Q: The target is a GIY-YIG nuclease family protein from Alphaproteobacteria, possibly just one domain of it: MKSEDRKAAVAAYKERKVEAGIYAVRCTASDQLWIGSAPDLSTIRNRLWFTLQQGRNSHRSLQEAWTAHGSETFTFEVIDRLTDDDASSSSRVAALRSLHAEWIEEMNGIRI

The starting binder is an antibody Fv: VH: QVQLVESGGGVVQPGRSLRLSCAASGFTLKKVFMHWVRQAPGKGLEWVAVIRRSVSFKYYADSVKGRFTISRDNSKNTLYLQMNSLRAEDTAVYYCARFRRILKRGDEDAGIWGQGTMVTVSS VL: DIQMTQSPSTLSASVGDRVTITCRASQSVFKLLAWYQQKPGKAPKLLIYKVSSLQSGVPLRFSGSGSGTEFTLTISSLQPDDFATYYCQQSLRHGTFGQGTKVEIK

This is the structural model for those sequences.
């Protein structure tokens, strides 16, 4: 691969829009609801499921429910996204944190 | 008690602007999600816009995106809808609303709707 | 966004009839489903939240059921006060509504 091709690939990747947002995980067996945030929504489901399957997810209430009720009782859903209008580059982390707190309160969910 | 009162509706020509107001009493607008919902004559309810607790988080139906702006003045406890570039299909009764939090127990956070204000866009 | 589809659009019924209205969501909305009643010239009135929980002051003849993507509102014995238009609403994203079901006297 030539140097120009690598620079073009890096530039295209940098211009790729990463969707930050809020997700919900629900256990249909226990009716528990966890509300999380992710700077990249495209990867968070796989990372959560992987760690839950290994028994090593850091969110204890979520891991306990997964172990008790099994993976088939769990669902994952993206419930909100940061848009270009919602955040400037200098405050994107703060905007995501604020949005996360709003959804936890609105849904009466468990923070994760 | 808890009340929402819309105002600012009227008859306007296509391409013109209107600003709707929604005065809230009995609760604080900045602590809840506030919505505009409209209903064309003889038609169903159409969600229009939401403003969240942070005024930075505003969302719009595709039919109004780029033309309408939802806003809130916390000192006046008043919600607004600025409607620009009005079209005939924007003709509707406009409601402001706080929806009940579906998962919250108890009735202290019950939903509330205003009476609506009519907007007619015609030549 | 999440589309809510109601059926039927119009329903003719007599006092005393059992009335069933269905609502389908384009994706799972969990239990974030409400039902509203609206009479001409009035704002919508919340009947049911969380699929099956009756709002305070709503008669017991109203009931809701369903989960995930399919939901039902039932009126066990239709009364004169129940001739109205009914809407389902999802509260997962932005609170969008079904197109409505008008219940008319037969």

Where do they meet?

A: The site spans a helical surface, including Glu102, Trp103, Glu106 and Met107, and strands carrying Arg26, Leu33, Ile79 and Asp80. All complexes here are models, and every binding outcome is predicted from them, not measured. H: and L: mark the binder's heavy and light chains, each numbered sequentially; unprefixed residues are the target's. Each variant is built on and compared with the reference, the best design so far.

Q: What does L:Arg93Pro do? This CDR-L3 arginine hydrogen-bonds to the Val78 backbone and lies near Arg81.

A: Predicted affinity is higher, and the variant becomes the reference. The pose shifts, with proline resting against Asp80 and Trp103. A compact, neutral residue probably fits here while relieving repulsion from Arg81.

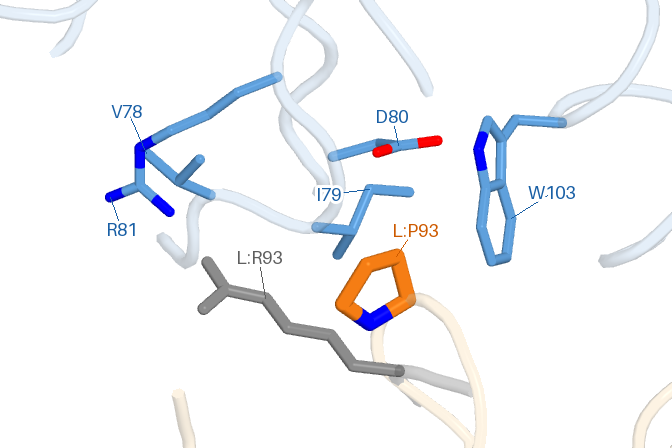
L:Arg93Pro near Val78, Asp80, Arg81 and Trp103, with the old side chain gray, the new one orange and target residues blue. These views use one predicted model apiece and draw its polar contacts as dashes; the text goes by what most predictions agree on, which may be fewer bonds.

Q: And H:Arg101Glu + H:Leu103Phe + L:Ser91Arg? In CDR-H3, H:Arg101 salt-bridges Glu105 and touches Glu106, while H:Leu103 meets Met107. L:Ser91 grazes Trp103.

A: Computed binding goes down. H:Phe103 contacts Glu106, Met107 and Asn108, and L:Arg91 pairs with Glu106, but H:Glu101 puts a negative charge beside that same glutamate. Repulsion is a plausible cause, though the changes are not separated.

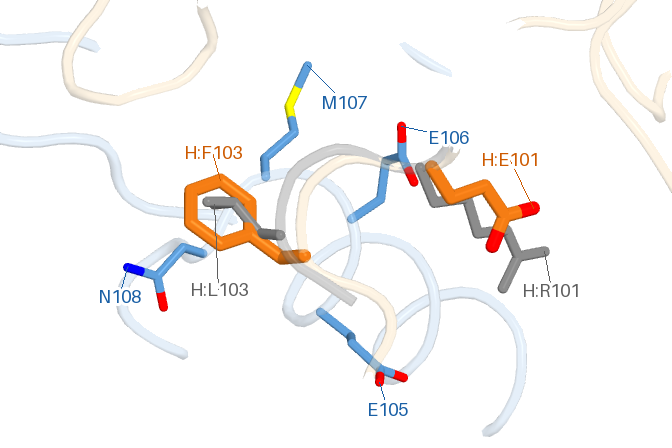
H:Arg101Glu and H:Leu103Phe near Glu105, Glu106, Met107 and Asn108.

Q: What about L:Lys31Phe, in CDR-L1, where the lysine only brushes Asp31?

A: Predicted affinity is about the same, so the reference stays. The pose moves and the ring settles against Arg26 and Leu33, apparently without net benefit.

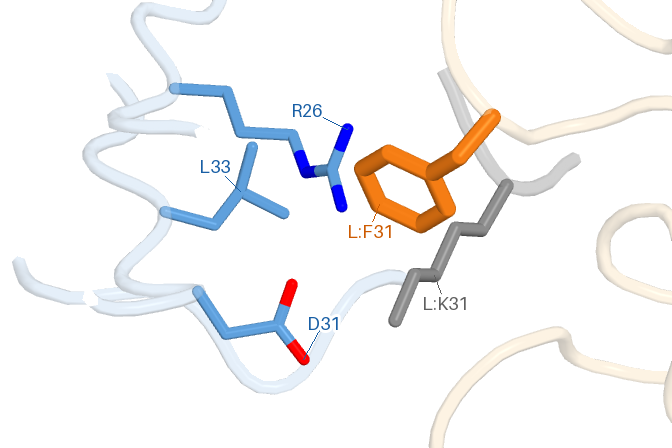
L:Lys31Phe near Arg26, Asp31 and Leu33.

Q: Suppose it comes within H:Arg52Val + H:Arg100Lys + L:Lys31Phe? In CDR-H2, H:Arg52 salt-bridges Asp80; H:Arg100 has no lasting contact.

A: This variant is far superior by the score and becomes the reference. In a shifted pose, H:Val52 touches Glu102, L:Phe31 meets Arg26 and Leu33, and H:Lys100 makes no stable contact. H:Phe33 gains packing on Glu102 and Glu106, and H:Arg53 a backbone hydrogen bond to Glu102. Losing the long arginine at H:52 may let the heavy chain seat better, but no single change can take the credit.

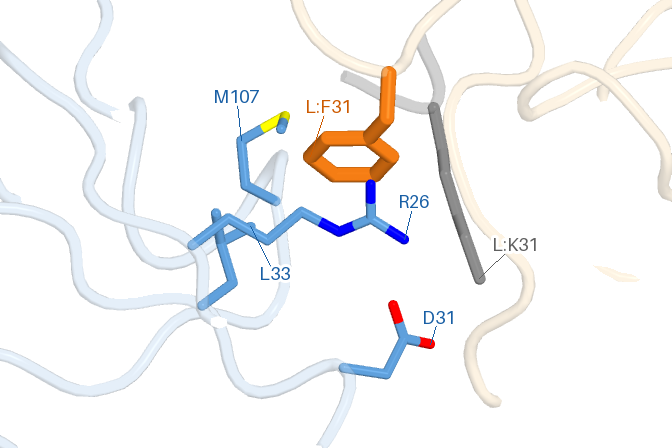
L:Lys31Phe near Arg26, Asp31, Leu33 and Met107.

Q: How does H:Ser56His + H:Arg101Leu + L:Phe31Glu fare? H:Ser56 skims Asp86, and L:Phe31 lies on Arg26 and Leu33. H:Arg101 now lies along Trp103, Glu106 and Met107, salt-bridging Glu106.

A: Predicted affinity is lower. The histidine still just skims Asp86, and L:Glu31 pairs with Arg26, but the leucine keeps only packing on Glu106. The new salt bridge may not repay the lost one and the lost packing.

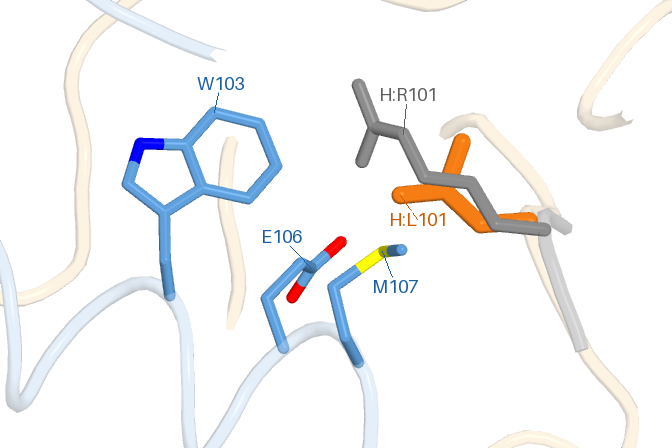
H:Arg101Leu near Trp103, Glu106 and Met107.

Q: And H:Leu103Pro, now that this leucine has no consistent partner?

A: Computed binding holds about level, and the change is not kept. Proline scarcely reaches Asn108, so little seems to depend on this side chain.

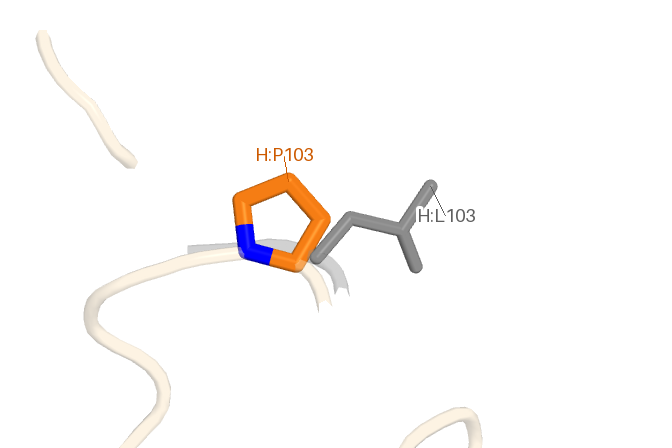
H:Leu103Pro, with no target residue near enough to draw.

Q: What does H:Arg101Gln do alone, replacing the arginine that spans Trp103, Glu106 and Met107?

A: Computed binding goes down sharply. Glutamine hydrogen-bonds to the Glu106 backbone, but the salt bridge and packing disappear, and H:Arg53 and H:Phe57 lose contacts with Glu102. The position probably needs both reach and positive charge, which also fits the glutamate and leucine variants.

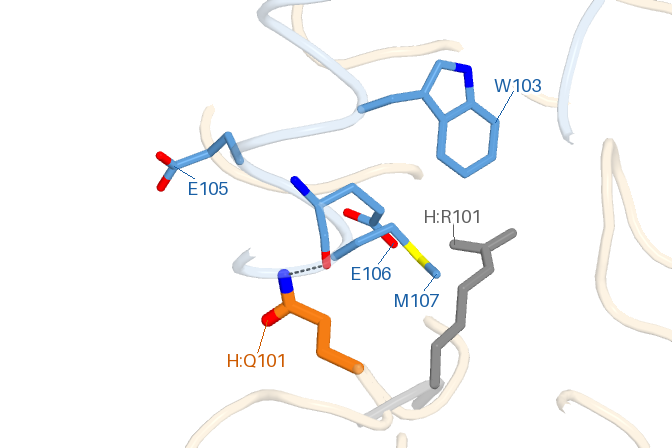
H:Arg101Gln near Trp103, Glu105, Glu106 and Met107.

Q: What about H:Tyr59Asn? This CDR-H2 tyrosine hydrogen-bonds to Asp80.

A: It is inferior by the score. Asparagine hardly touches Asp80, and several CDR-H3 contacts drop away too. Though polar, it is likely too short to preserve the bond.

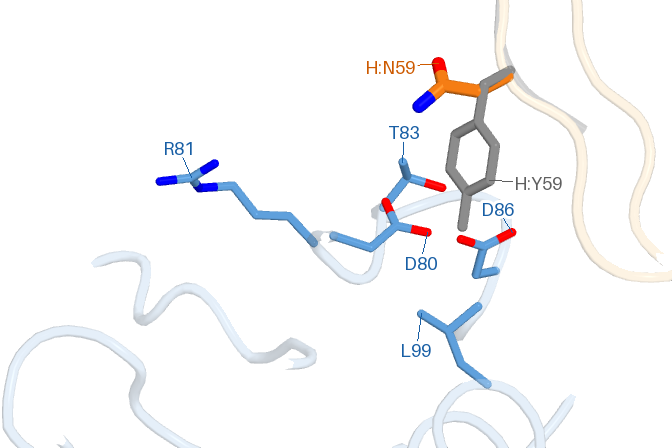
H:Tyr59Asn near Asp80, Arg81, Thr83, Asp86 and Leu99.

Q: And H:Ile102Val, where the isoleucine sits against Met107 and Asn108?

A: Predicted affinity is lower. Valine only grazes Glu106 and Met107, while H:Arg101 leaves Trp103 and H:Lys104 loses its hydrogen bond to the Glu106 backbone. One extra carbon seems to help brace the loop.

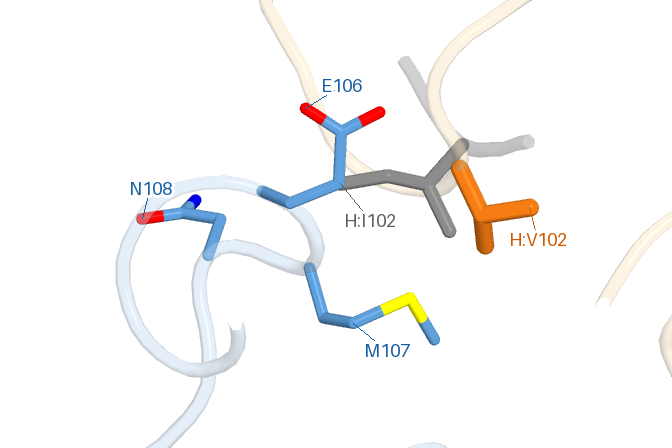
H:Ile102Val near Glu106, Met107 and Asn108.

Q: What happens with H:Val52His? The valine rests on Glu102.

A: By the score the two are about equal, and valine stays. Histidine hydrogen-bonds to Glu102 and touches Trp103, but H:Ser54 and H:Tyr59 lose hydrogen bonds, and H:Arg53 swaps its salt bridge from Glu102 to Glu105. The gains and losses appear to cancel.

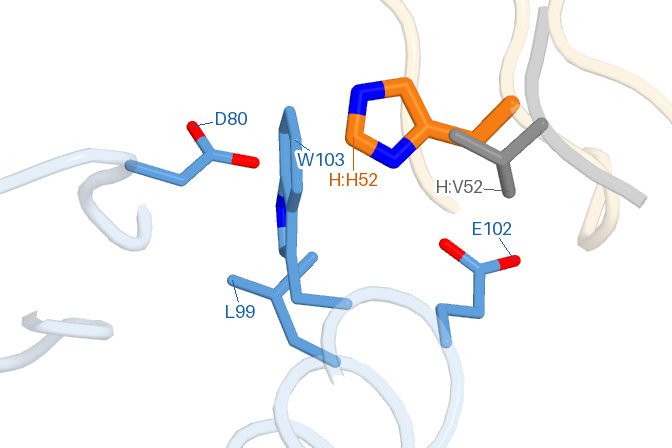
H:Val52His near Asp80, Leu99, Glu102 and Trp103.

Q: How about L:Pro93Tyr? The proline now lightly touches Ile79 and Trp103.

A: Predicted affinity is much lower. Tyrosine packs against Ile79, but L:Leu92 loses Trp103, and H:Ser54 and H:Phe57 lose contacts with Glu102. Added bulk, or losing proline's backbone constraint, may unsettle the wider interface.

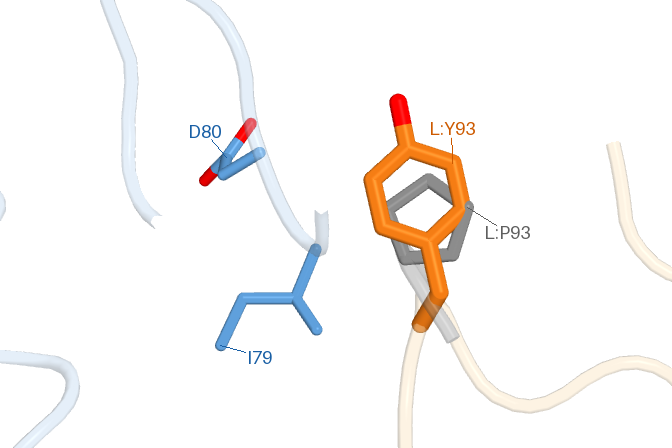
L:Pro93Tyr near Ile79 and Asp80.

Q: And H:Phe33Trp? This CDR-H1 ring covers Glu102, Trp103 and Glu106.

A: Computed binding goes up, making this the reference. Tryptophan keeps that packing and adds a hydrogen bond to Glu102, although H:Phe57 loses contact there. The indole probably helps by offering both a broad face and an NH donor.

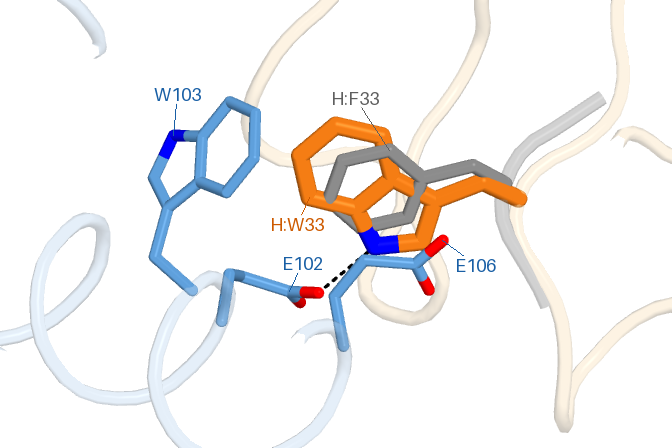
H:Phe33Trp near Glu102, Trp103 and Glu106.

Q: What does L:Val51Ile do, at a CDR-L2 position without lasting target contact?

A: Predicted affinity is essentially unchanged, and valine stays. Isoleucine finds no partner either, which likely explains it.

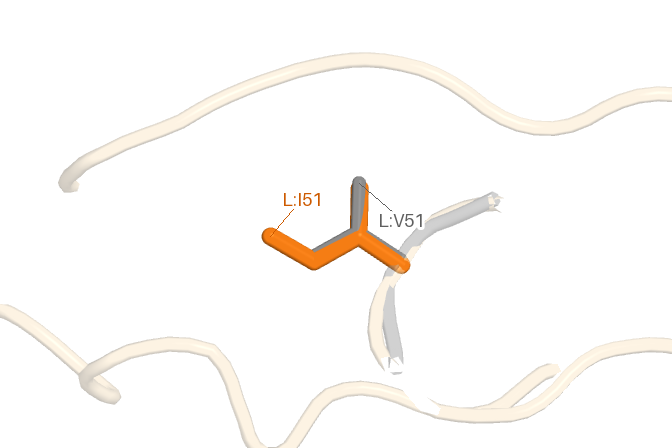
L:Val51Ile, with no target residue within drawing range.

Q: And H:Leu103Pro on this reference, where the leucine still lacks a stable contact?

A: It again roughly ties by the score and is not adopted. As before, proline only brushes Asn108.

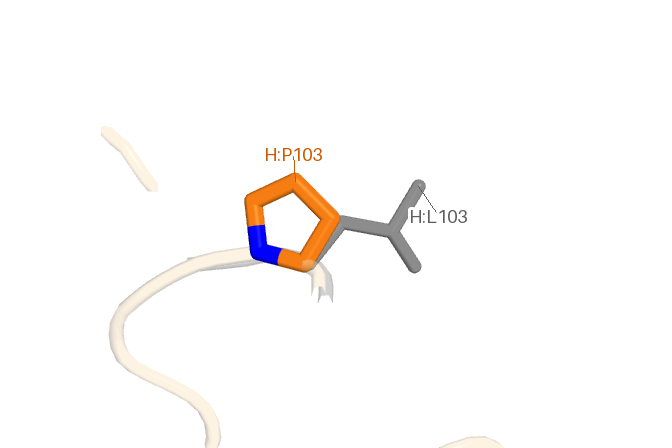
H:Leu103Pro, with no target residue close enough to show.

Q: What about L:His94Asn? The CDR-L3 histidine just reaches Asp80.

A: Computed binding stays about where it is, so histidine remains. Asparagine makes no persistent contact, suggesting that the light touch contributes little.

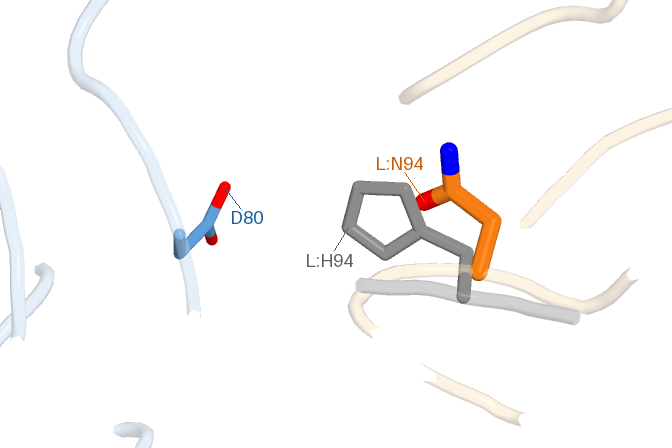
L:His94Asn near Asp80.

Q: And H:Phe99Leu, at a CDR-H3 position with no regular target partner?

A: Predicted affinity is much the same, and the reference stands. Leucine also stays clear of the target, and L:Pro93 loses its packing on Asp80 at no evident cost.

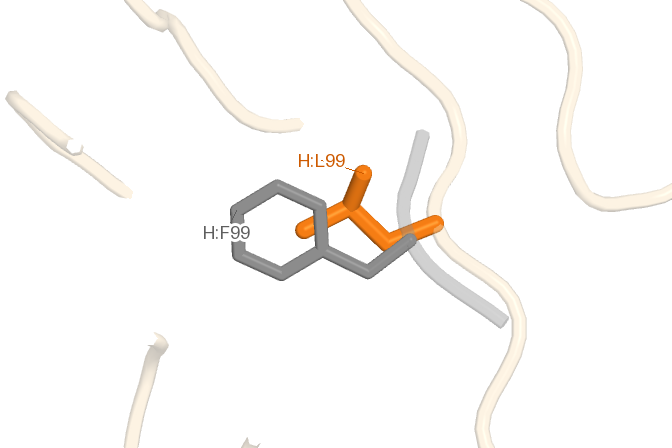
H:Phe99Leu, with no target residue near enough to appear.

Q: How does H:Trp33Lys fare? The tryptophan hydrogen-bonds to Glu102 and covers it, Trp103 and Glu106.

A: It is far inferior by the score. Lysine merely grazes Glu106, the pose shifts, and H:Arg53 and H:Ser54 lose hydrogen bonds to Glu102. Even among glutamates, a positive charge apparently cannot replace an aromatic face.

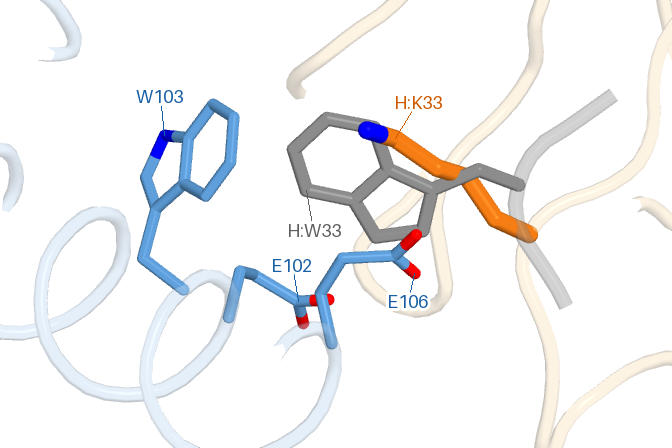
H:Trp33Lys near Glu102, Trp103 and Glu106.

Q: Which design is best overall?

A: The one carrying H:Phe33Trp + H:Arg52Val + H:Arg100Lys + L:Lys31Phe + L:Arg93Pro, whose predicted affinity is far higher than the starting design's: VH: QVQLVESGGGVVQPGRSLRLSCAASGFTLKKVWMHWVRQAPGKGLEWVAVIVRSVSFKYYADSVKGRFTISRDNSKNTLYLQMNSLRAEDTAVYYCARFKRILKRGDEDAGIWGQGTMVTVSS VL: DIQMTQSPSTLSASVGDRVTITCRASQSVFFLLAWYQQKPGKAPKLLIYKVSSLQSGVPLRFSGSGSGTEFTLTISSLQPDDFATYYCQQSLPHGTFGQGTKVEIK

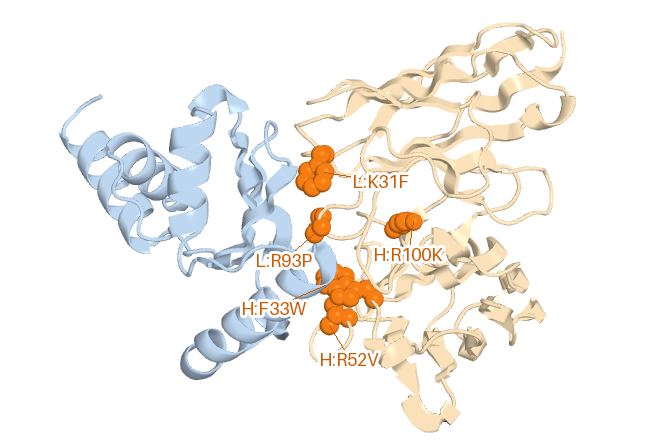
The final complex, with the target pale blue, the binder pale orange and side chains that differ from the start as orange spheres.

Q: What does this target want from a binder?

A: The predictions favor a close fit to the helix running from Glu102 to Met107. That means an aromatic at H:33, preferably tryptophan, a long, positive arginine at H:101 to pair with Glu106, and isoleucine at H:102 against Met107 and Asn108. Valine and histidine both serve at H:52, while H:Arg53 and H:Ser54 hydrogen-bond to Glu102 in the model.

On the strands, they favor tyrosine at H:59 to reach Asp80 and compact proline at L:93. L:Phe30 and L:Phe31 cover Arg26 and Leu33, though L:Lys31Phe shows no computed gain alone. H:99, H:103, L:51 and L:94 tolerate the changes tried.

They argue against removing the charge at H:101, shortening H:59 or H:102, placing arginine or tyrosine at L:93, and trading the H:33 ring for lysine. A new contact is worth little in these models if it costs others around it.